# Tuning a nanobody against a phage capsid protein

The target is a capsid protein from an unclassified member of the Caudoviricetes, the tailed phages, and the sequence may cover just one domain. The binder is a nanobody, numbered sequentially along its chain rather than by an antibody scheme.

Target sequence: MAEVEDVVAGAPVIVTFLAGADIEAGQVVGYDVSASPDDMTVAPALQDGYDTIPVGVAVDSVAEDDPVPVAIPPSIVRVRASSNVTAGQLVQLNESDAGQVEPYNSGDNTWALGQALEDITADSTGRVRLLLTK

Starting nanobody: DVQLQASGGGSVQAGGSLRLSCVASQNISSMMLLGWYRQVPGSQRERVALIRGGRIIYAGSVEGRFTISRDNAKNSIYLQMNNLKPEDSAVYYCRAVDSNSYWGQGTQVTVSS

In silico complex, binder last:
């Protein structure tokens, strides 16, 4: 049963994973669908259609093999952007800069990660309400 | 809080063997990662052998020579080191990871040529 405050505030939901690479706060993390899912290991994600399963956004910077706290839907979290994002736009994974987002393009046949709640300048962070939908 | 006690280090001639032990203060069966790392003074700590999600991962430099194992009933992690080389000389640290990371105090391994 959801409380009104939880729905309106978008209270953060944090799950701990294991870092499979160095991870910086604000990076989107996930695992490759071909990898073994049983070791809970995540890394900064790149767009590759649906071959990477995004799980959320790292809320701390950690080294490989460290535990990493990851915000999952319905969290609002600061996310790194590789290009300019306008408030209200949906975002997707970038193809080149791991763990970073760009404006969603439905023609790319990929995950919509969430909706930007503010303008985000390229190479900076901004608030995104996480969705993780196909 | 989990406390880890490493032991079994020592001095050995090249080609020799050592077995390291690490005893945890509480249950290790649910840890996401159990492992051994090593550090030479002035260098960063490096991964040696890990048990991660039921998989075992070795550094390339030790594969075939080192074997990591665990005994959940004894809350213990082991590292069997065979065919030791001078470049294996380091302080060896055991590690356990759940939502936190726990390190042992280290045990010195010295391999002379």
């Amino acid at each position: 049963m959801a409380e009104v405050e939880d729905v309106v505030a978008g209270a953060p939901v944090i799950v701990t994973f294991l870092a499979g690479a160095d991870i910086e706060a604000g990076q989107v993390v996930g695992y490759d669908v071909s990898a073994s899912p049983d070791d809970m290991t995540v890394a900064p994600a790149l767009q590759d259609g649906y071959d990477t399963i995004p799980v959320g956004v790292a809320v701390d910077s950690v080294a490989e093999d460290d535990p990493v706290p990851v915000a999952i839907p319905p969290s609002i979290v600061r996310v790194r952007a590789s290009s300019n994002v306008t408030a209200g736009q949906l975002v997707q994974l970038n193809e080149s800069d791991a763990g970073q987002v760009e404006p969603y393009n439905s023609g790319d046949n990929t995950w919509a990660l969430g909706q930007a709640l503010e303008d985000i300048t390229a190479d900076s962070t901004g608030r995104v309400r996480l969705l993780l939908t196909k | 809080d989990v406390q880890l006690q490493a032991s079994g280090g020592g001095s050995v001639q090249a080609g020799g063997s050592l077995r390291l032990s690490c005893v945890a203060s509480q249950n290790i069966s649910s840890m996401m990662l159990l492992g051994w790392y090593r550090q030479v003074p002035g260098s960063q700590r490096e991964r040696v052998a890990l048990i991660r999600g039921g998989r075992i991962i070795y550094a390339g430099s030790v594969e075939g020579r080192f074997t990591i194992s665990r005994d959940n009933a004894k809350n213990s992690i082991y590292l069997q080191m065979n065919n030791l080389k001078p470049e294996d000389s380091a302080v060896y640290y055991c590690r356990a990871v759940d939502s936190n990371s726990y390190w042992g105090q280290g045990t010195q391994v010295t391999v002379s040529s």

The starting design sits on a surface that is partly nonpolar and partly acidic. From CDR1, M32 rests on the target's F17, and L33 on its L18 and D65. From CDR3, V97 and S99 lie against the target's P67 and T16.

Arginines meet the acidic part. Framework R47 pairs with the target's E64 and D65, R52 of CDR2 with D39 and D65, and R55 with D39. The binder's R52 also touches L18, while its Y37 hydrogen-bonds to D65. In CDR3, R95 lies along the target's D65, hydrogen-bonds to its backbone and forms a salt bridge with D66.

Every structure and outcome here comes from computation, and none has been checked by experiment. Each trial mutates the current lead, the best design so far, and is compared with it.

## The binder residues around the target's D65

In trial 1, L33V is predicted to destabilize the complex severely. Leucine packs against the target's L18 and D65, whereas the valine variant has no reliable pose. Valine is shorter and branches closer to the backbone, so it may fail to reach those residues.

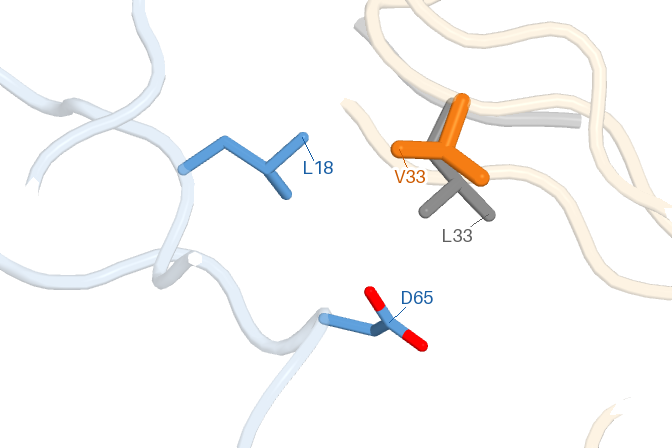
L33V beside the target's L18 and D65, with the old side chain gray, the new one orange and target residues blue. The close-ups each come from a single predicted structure, whose polar contacts are dashed; only those that persist from model to model count as bonds in the text.

Trial 2, R95N, gives a poorer predicted binder. Arginine engages both the backbone of the target's D65 and the charge of D66. Asparagine is short and neutral and probably cannot do the same, though the variant's placement is too uncertain to show what it touches.

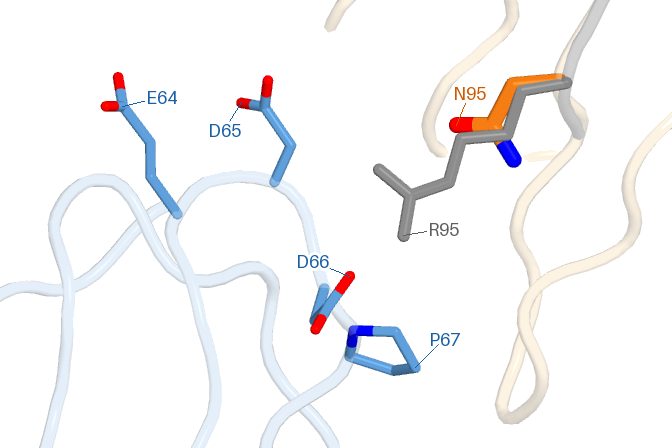
R95N laid onto the earlier design's pose, with the target's E64, D65, D66 and P67.

L33Y, in trial 3, is expected to hurt badly. The model again finds no dependable pose, this time with a large ring where leucine met the target's L18 and D65. Since both a smaller and a larger residue fare poorly, the space seems closely matched to leucine.

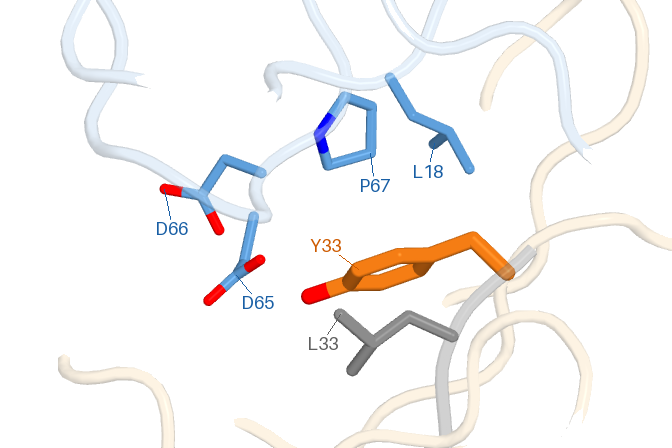
L33Y with the target's L18, D65, D66 and P67.

Trial 4 makes R95L, and predicted binding is about unchanged. Leucine gives up arginine's bonds to the target's D65 and D66, settling against P67 as the pose shifts. The binder's Y37 switches from D65 to D66, and its L33 leaves D65. Its R47 trades the salt bridge to E64 for one to D66, plus a hydrogen bond to the E64 backbone. This rearrangement may offset the losses, but the starting design remains the current lead.

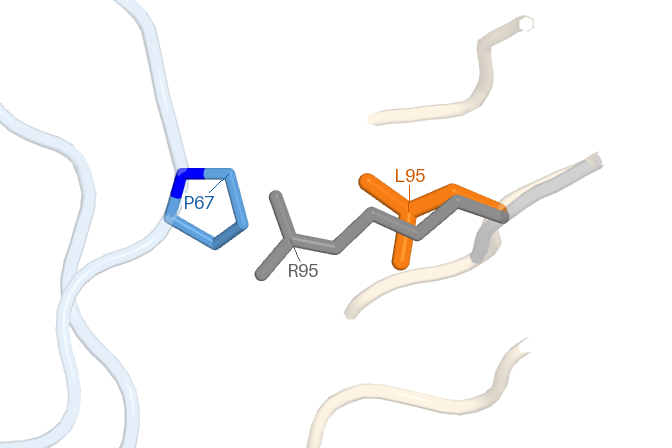
R95L near the target's P67, with the old binder laid onto the new pose.

In trial 5, L50S in CDR2 is predicted to stabilize the complex. Leucine only grazes the target's D65, and serine makes no lasting contact, so no new bond explains the gain. Perhaps a small polar residue leaves more room for the carboxylate and its partners than a greasy one does. L50S is carried forward in the current lead.

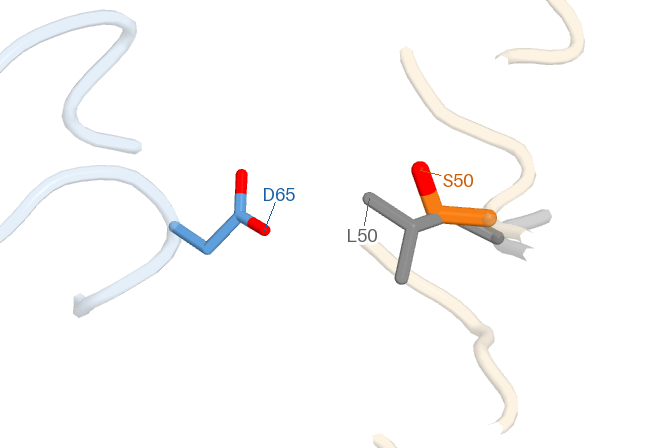
L50S and the target's D65.

Trial 6 repeats R95L, now alongside S50, and the result is a poorer predicted binder. As before, leucine exchanges the bonds to the target's D65 and D66 for packing on P67. The pose shifts, with the same changes at the binder's L33, Y37 and R47. These contacts do not explain the different outcome, but the comparison shows that a mutation's effect can depend on its background.

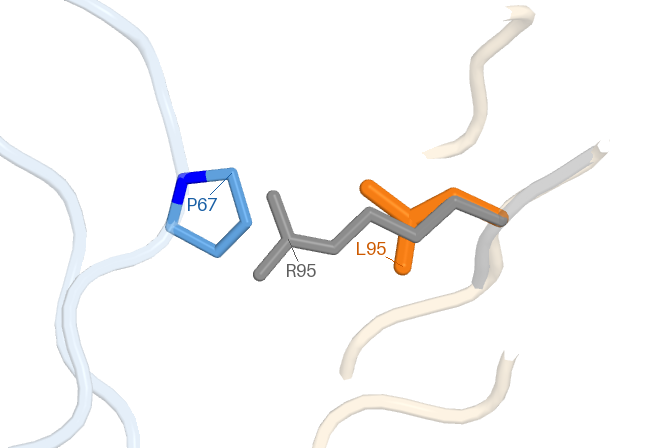
R95L and the target's P67, with the old binder laid onto the shifted pose.

## CDR3 along the target's T16, L18 and P67

S99T, in trial 7, is expected neither to help nor to hurt. Threonine rests on the target's T16 as serine does, and the binder's R95 picks up packing against D65. The added methyl group appears to fit without contributing much, and S99 stays.

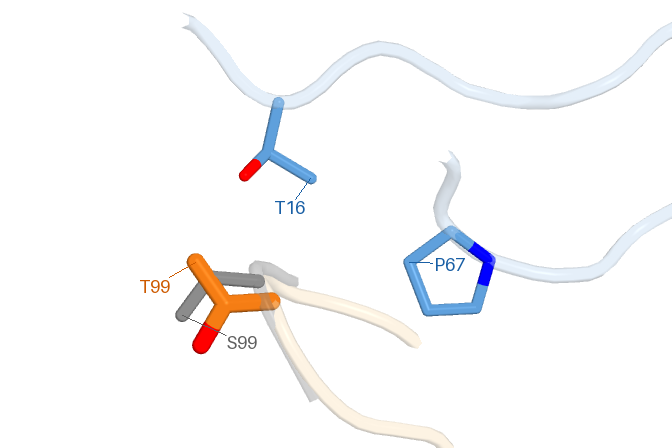
S99T with the target's T16 and P67.

Trial 8, V97A, yields a far poorer predicted binder. In the current lead, valine touches both L18 and P67 of the target, while the alanine variant cannot be placed with confidence. Removing two methyl groups probably leaves a gap against these nonpolar side chains.

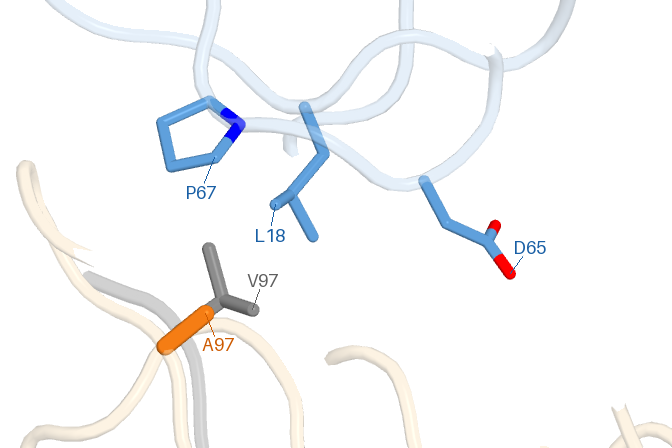
V97A with the target's L18, D65 and P67.

With S99N in trial 9, the predicted stability of the complex stays much the same. Asparagine replaces serine's packing on the target's T16 with a hydrogen bond. A new hydrogen bond can be worth little when both partners could bond to water instead, which may be the case here. The mutation is not kept.

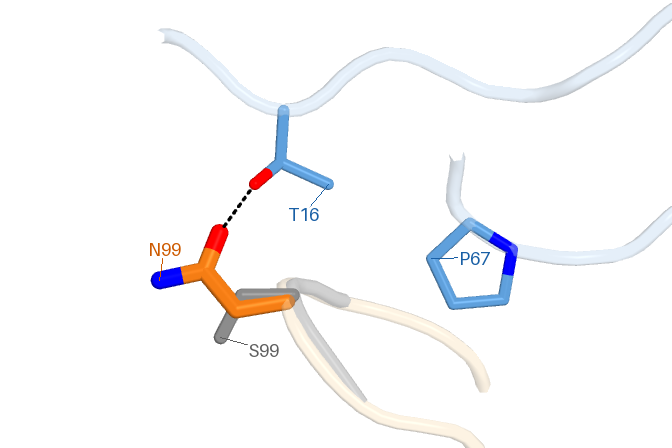
S99N with the target's T16 and P67.

## CDR1 against the target's F17 and L18

Trial 10 returns to L33V, which is predicted to destabilize the S50-containing complex sharply. No trustworthy pose takes the place of leucine's packing on the target's L18 and D65. Valine thus fares badly in both backgrounds.

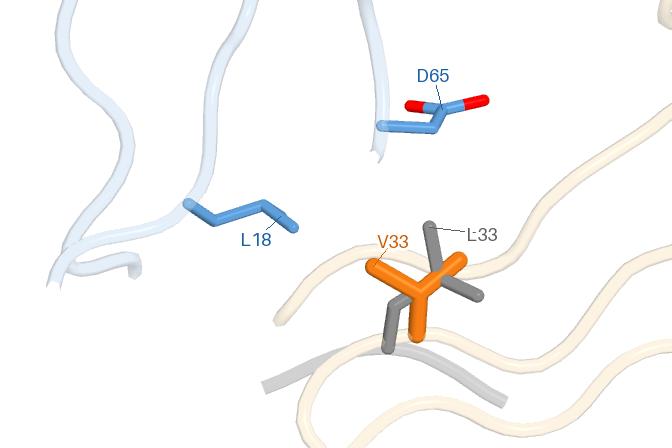
L33V in the S50 background, with the target's L18 and D65.

In trial 11, L33N is expected to hurt. Asparagine keeps the contact with the target's L18 but loses the one with D65. It branches at the same point as leucine, which may be why it costs less than valine or tyrosine, although its polar amide is a poorer partner for L18. Shape and nonpolar character both seem to count.

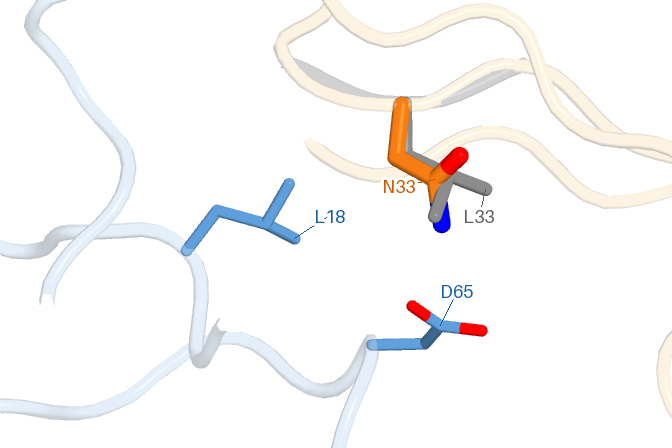
L33N with the target's L18 and D65.

M32F, in trial 12, makes a poorer predicted binder. Methionine in the current lead lies against the target's F17, L18 and M40, and phenylalanine keeps these contacts while adding T16. The contacts alone therefore do not explain the decline. A rigid ring may fit this surface less comfortably than a flexible chain.

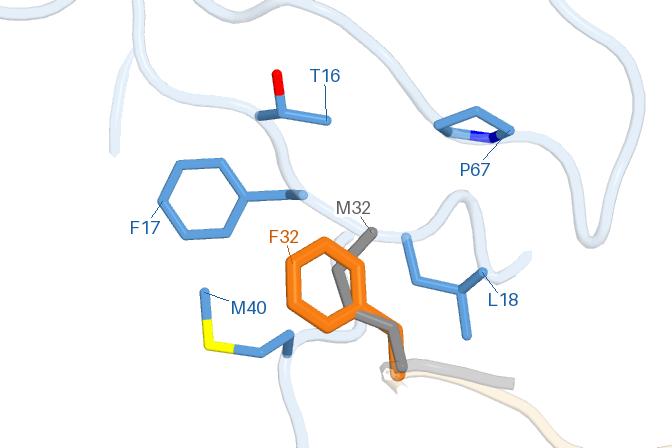
M32F among the target's T16, F17, L18, M40 and P67.

## CDR3 beside the target's D66 and P67

Trial 13 introduces S101M, with little predicted effect on binding. Serine only brushes the target's P67, whereas methionine packs on both P67 and D66. Covering the proline may help about as much as crowding the carboxylate hurts. S101 is retained.

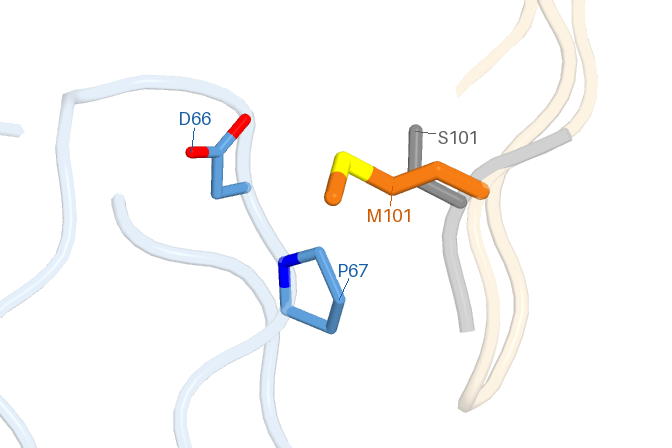
S101M with the target's D66 and P67.

D98H, in trial 14, is predicted to destabilize the complex. Both aspartate and histidine make only glancing contact with the target's T16 and P67, but the neighboring binder residue S99 loses its packing on T16. The cause is unclear and could lie in the shape of CDR3. Removing a negative charge does not automatically help against an acidic target.

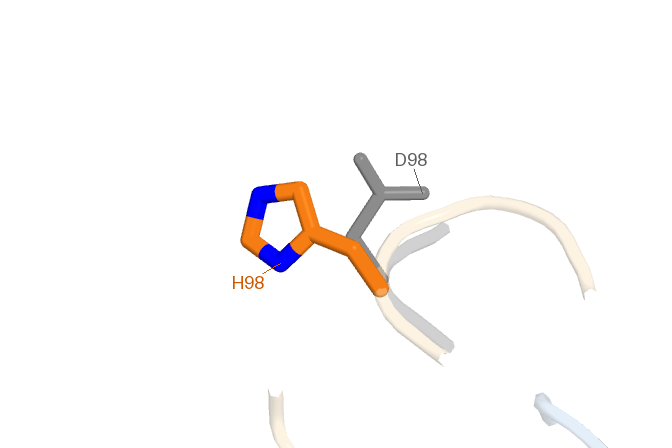
D98H, with no target residue close enough to be drawn.

In trial 15, R95K is expected to help. Lysine preserves the hydrogen bond to the target's D65 backbone and the salt bridge with D66. The binder's S101 gains a hydrogen bond to D66, while its S99 loses contact with T16. Lysine's smaller charged tip may leave room for S101 while doing the work that asparagine and leucine cannot. R95K joins the current lead.

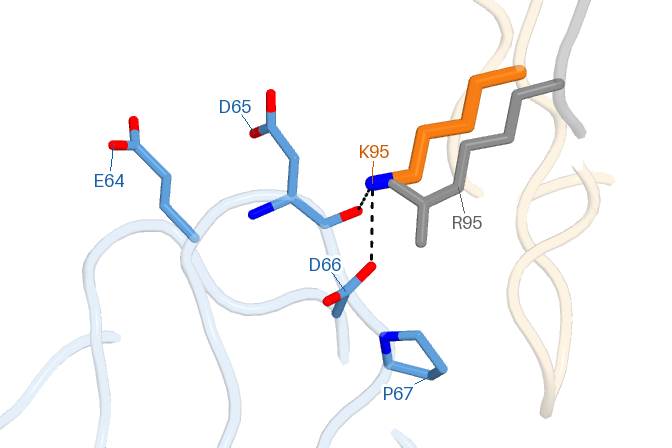
R95K with the target's E64, D65, D66 and P67.

## What the target wants from a binder

The best design carries L50S+R95K and is a far better predicted binder than the start, although confidence in its modelled interface is only moderate.

Final nanobody: DVQLQASGGGSVQAGGSLRLSCVASQNISSMMLLGWYRQVPGSQRERVASIRGGRIIYAGSVEGRFTISRDNAKNSIYLQMNNLKPEDSAVYYCKAVDSNSYWGQGTQVTVSS

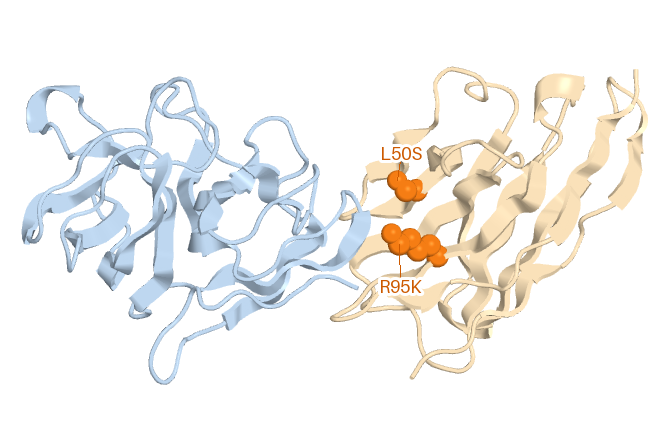
The whole final complex, with the target pale blue, the binder pale orange and side chains that differ from the start as orange spheres.

The predictions favor closely fitted nonpolar residues around the target's L18: flexible methionine at binder position 32, leucine at 33 and valine at 97. Shrinking 33 or 97 is predicted to be very costly, and the aromatic rings tried at 32 and 33 are also disfavored.

Around the target's D65 and D66, the predictions favor a long, positive side chain at binder position 95, with lysine ahead of arginine, and small, polar serine over leucine at 50. The binder's Y37, R47, R52 and R55 also engage the acidic surface, and its G53 backbone bonds to the target's S36, but none of these positions is varied here.

Binder positions 99 and 101 tolerate the substitutions tried without a predicted gain, while aspartate is preferred to histidine at 98. Overall, the predictions favor good fit and well-placed charge, and give little reason to add bulk simply to touch more of the target.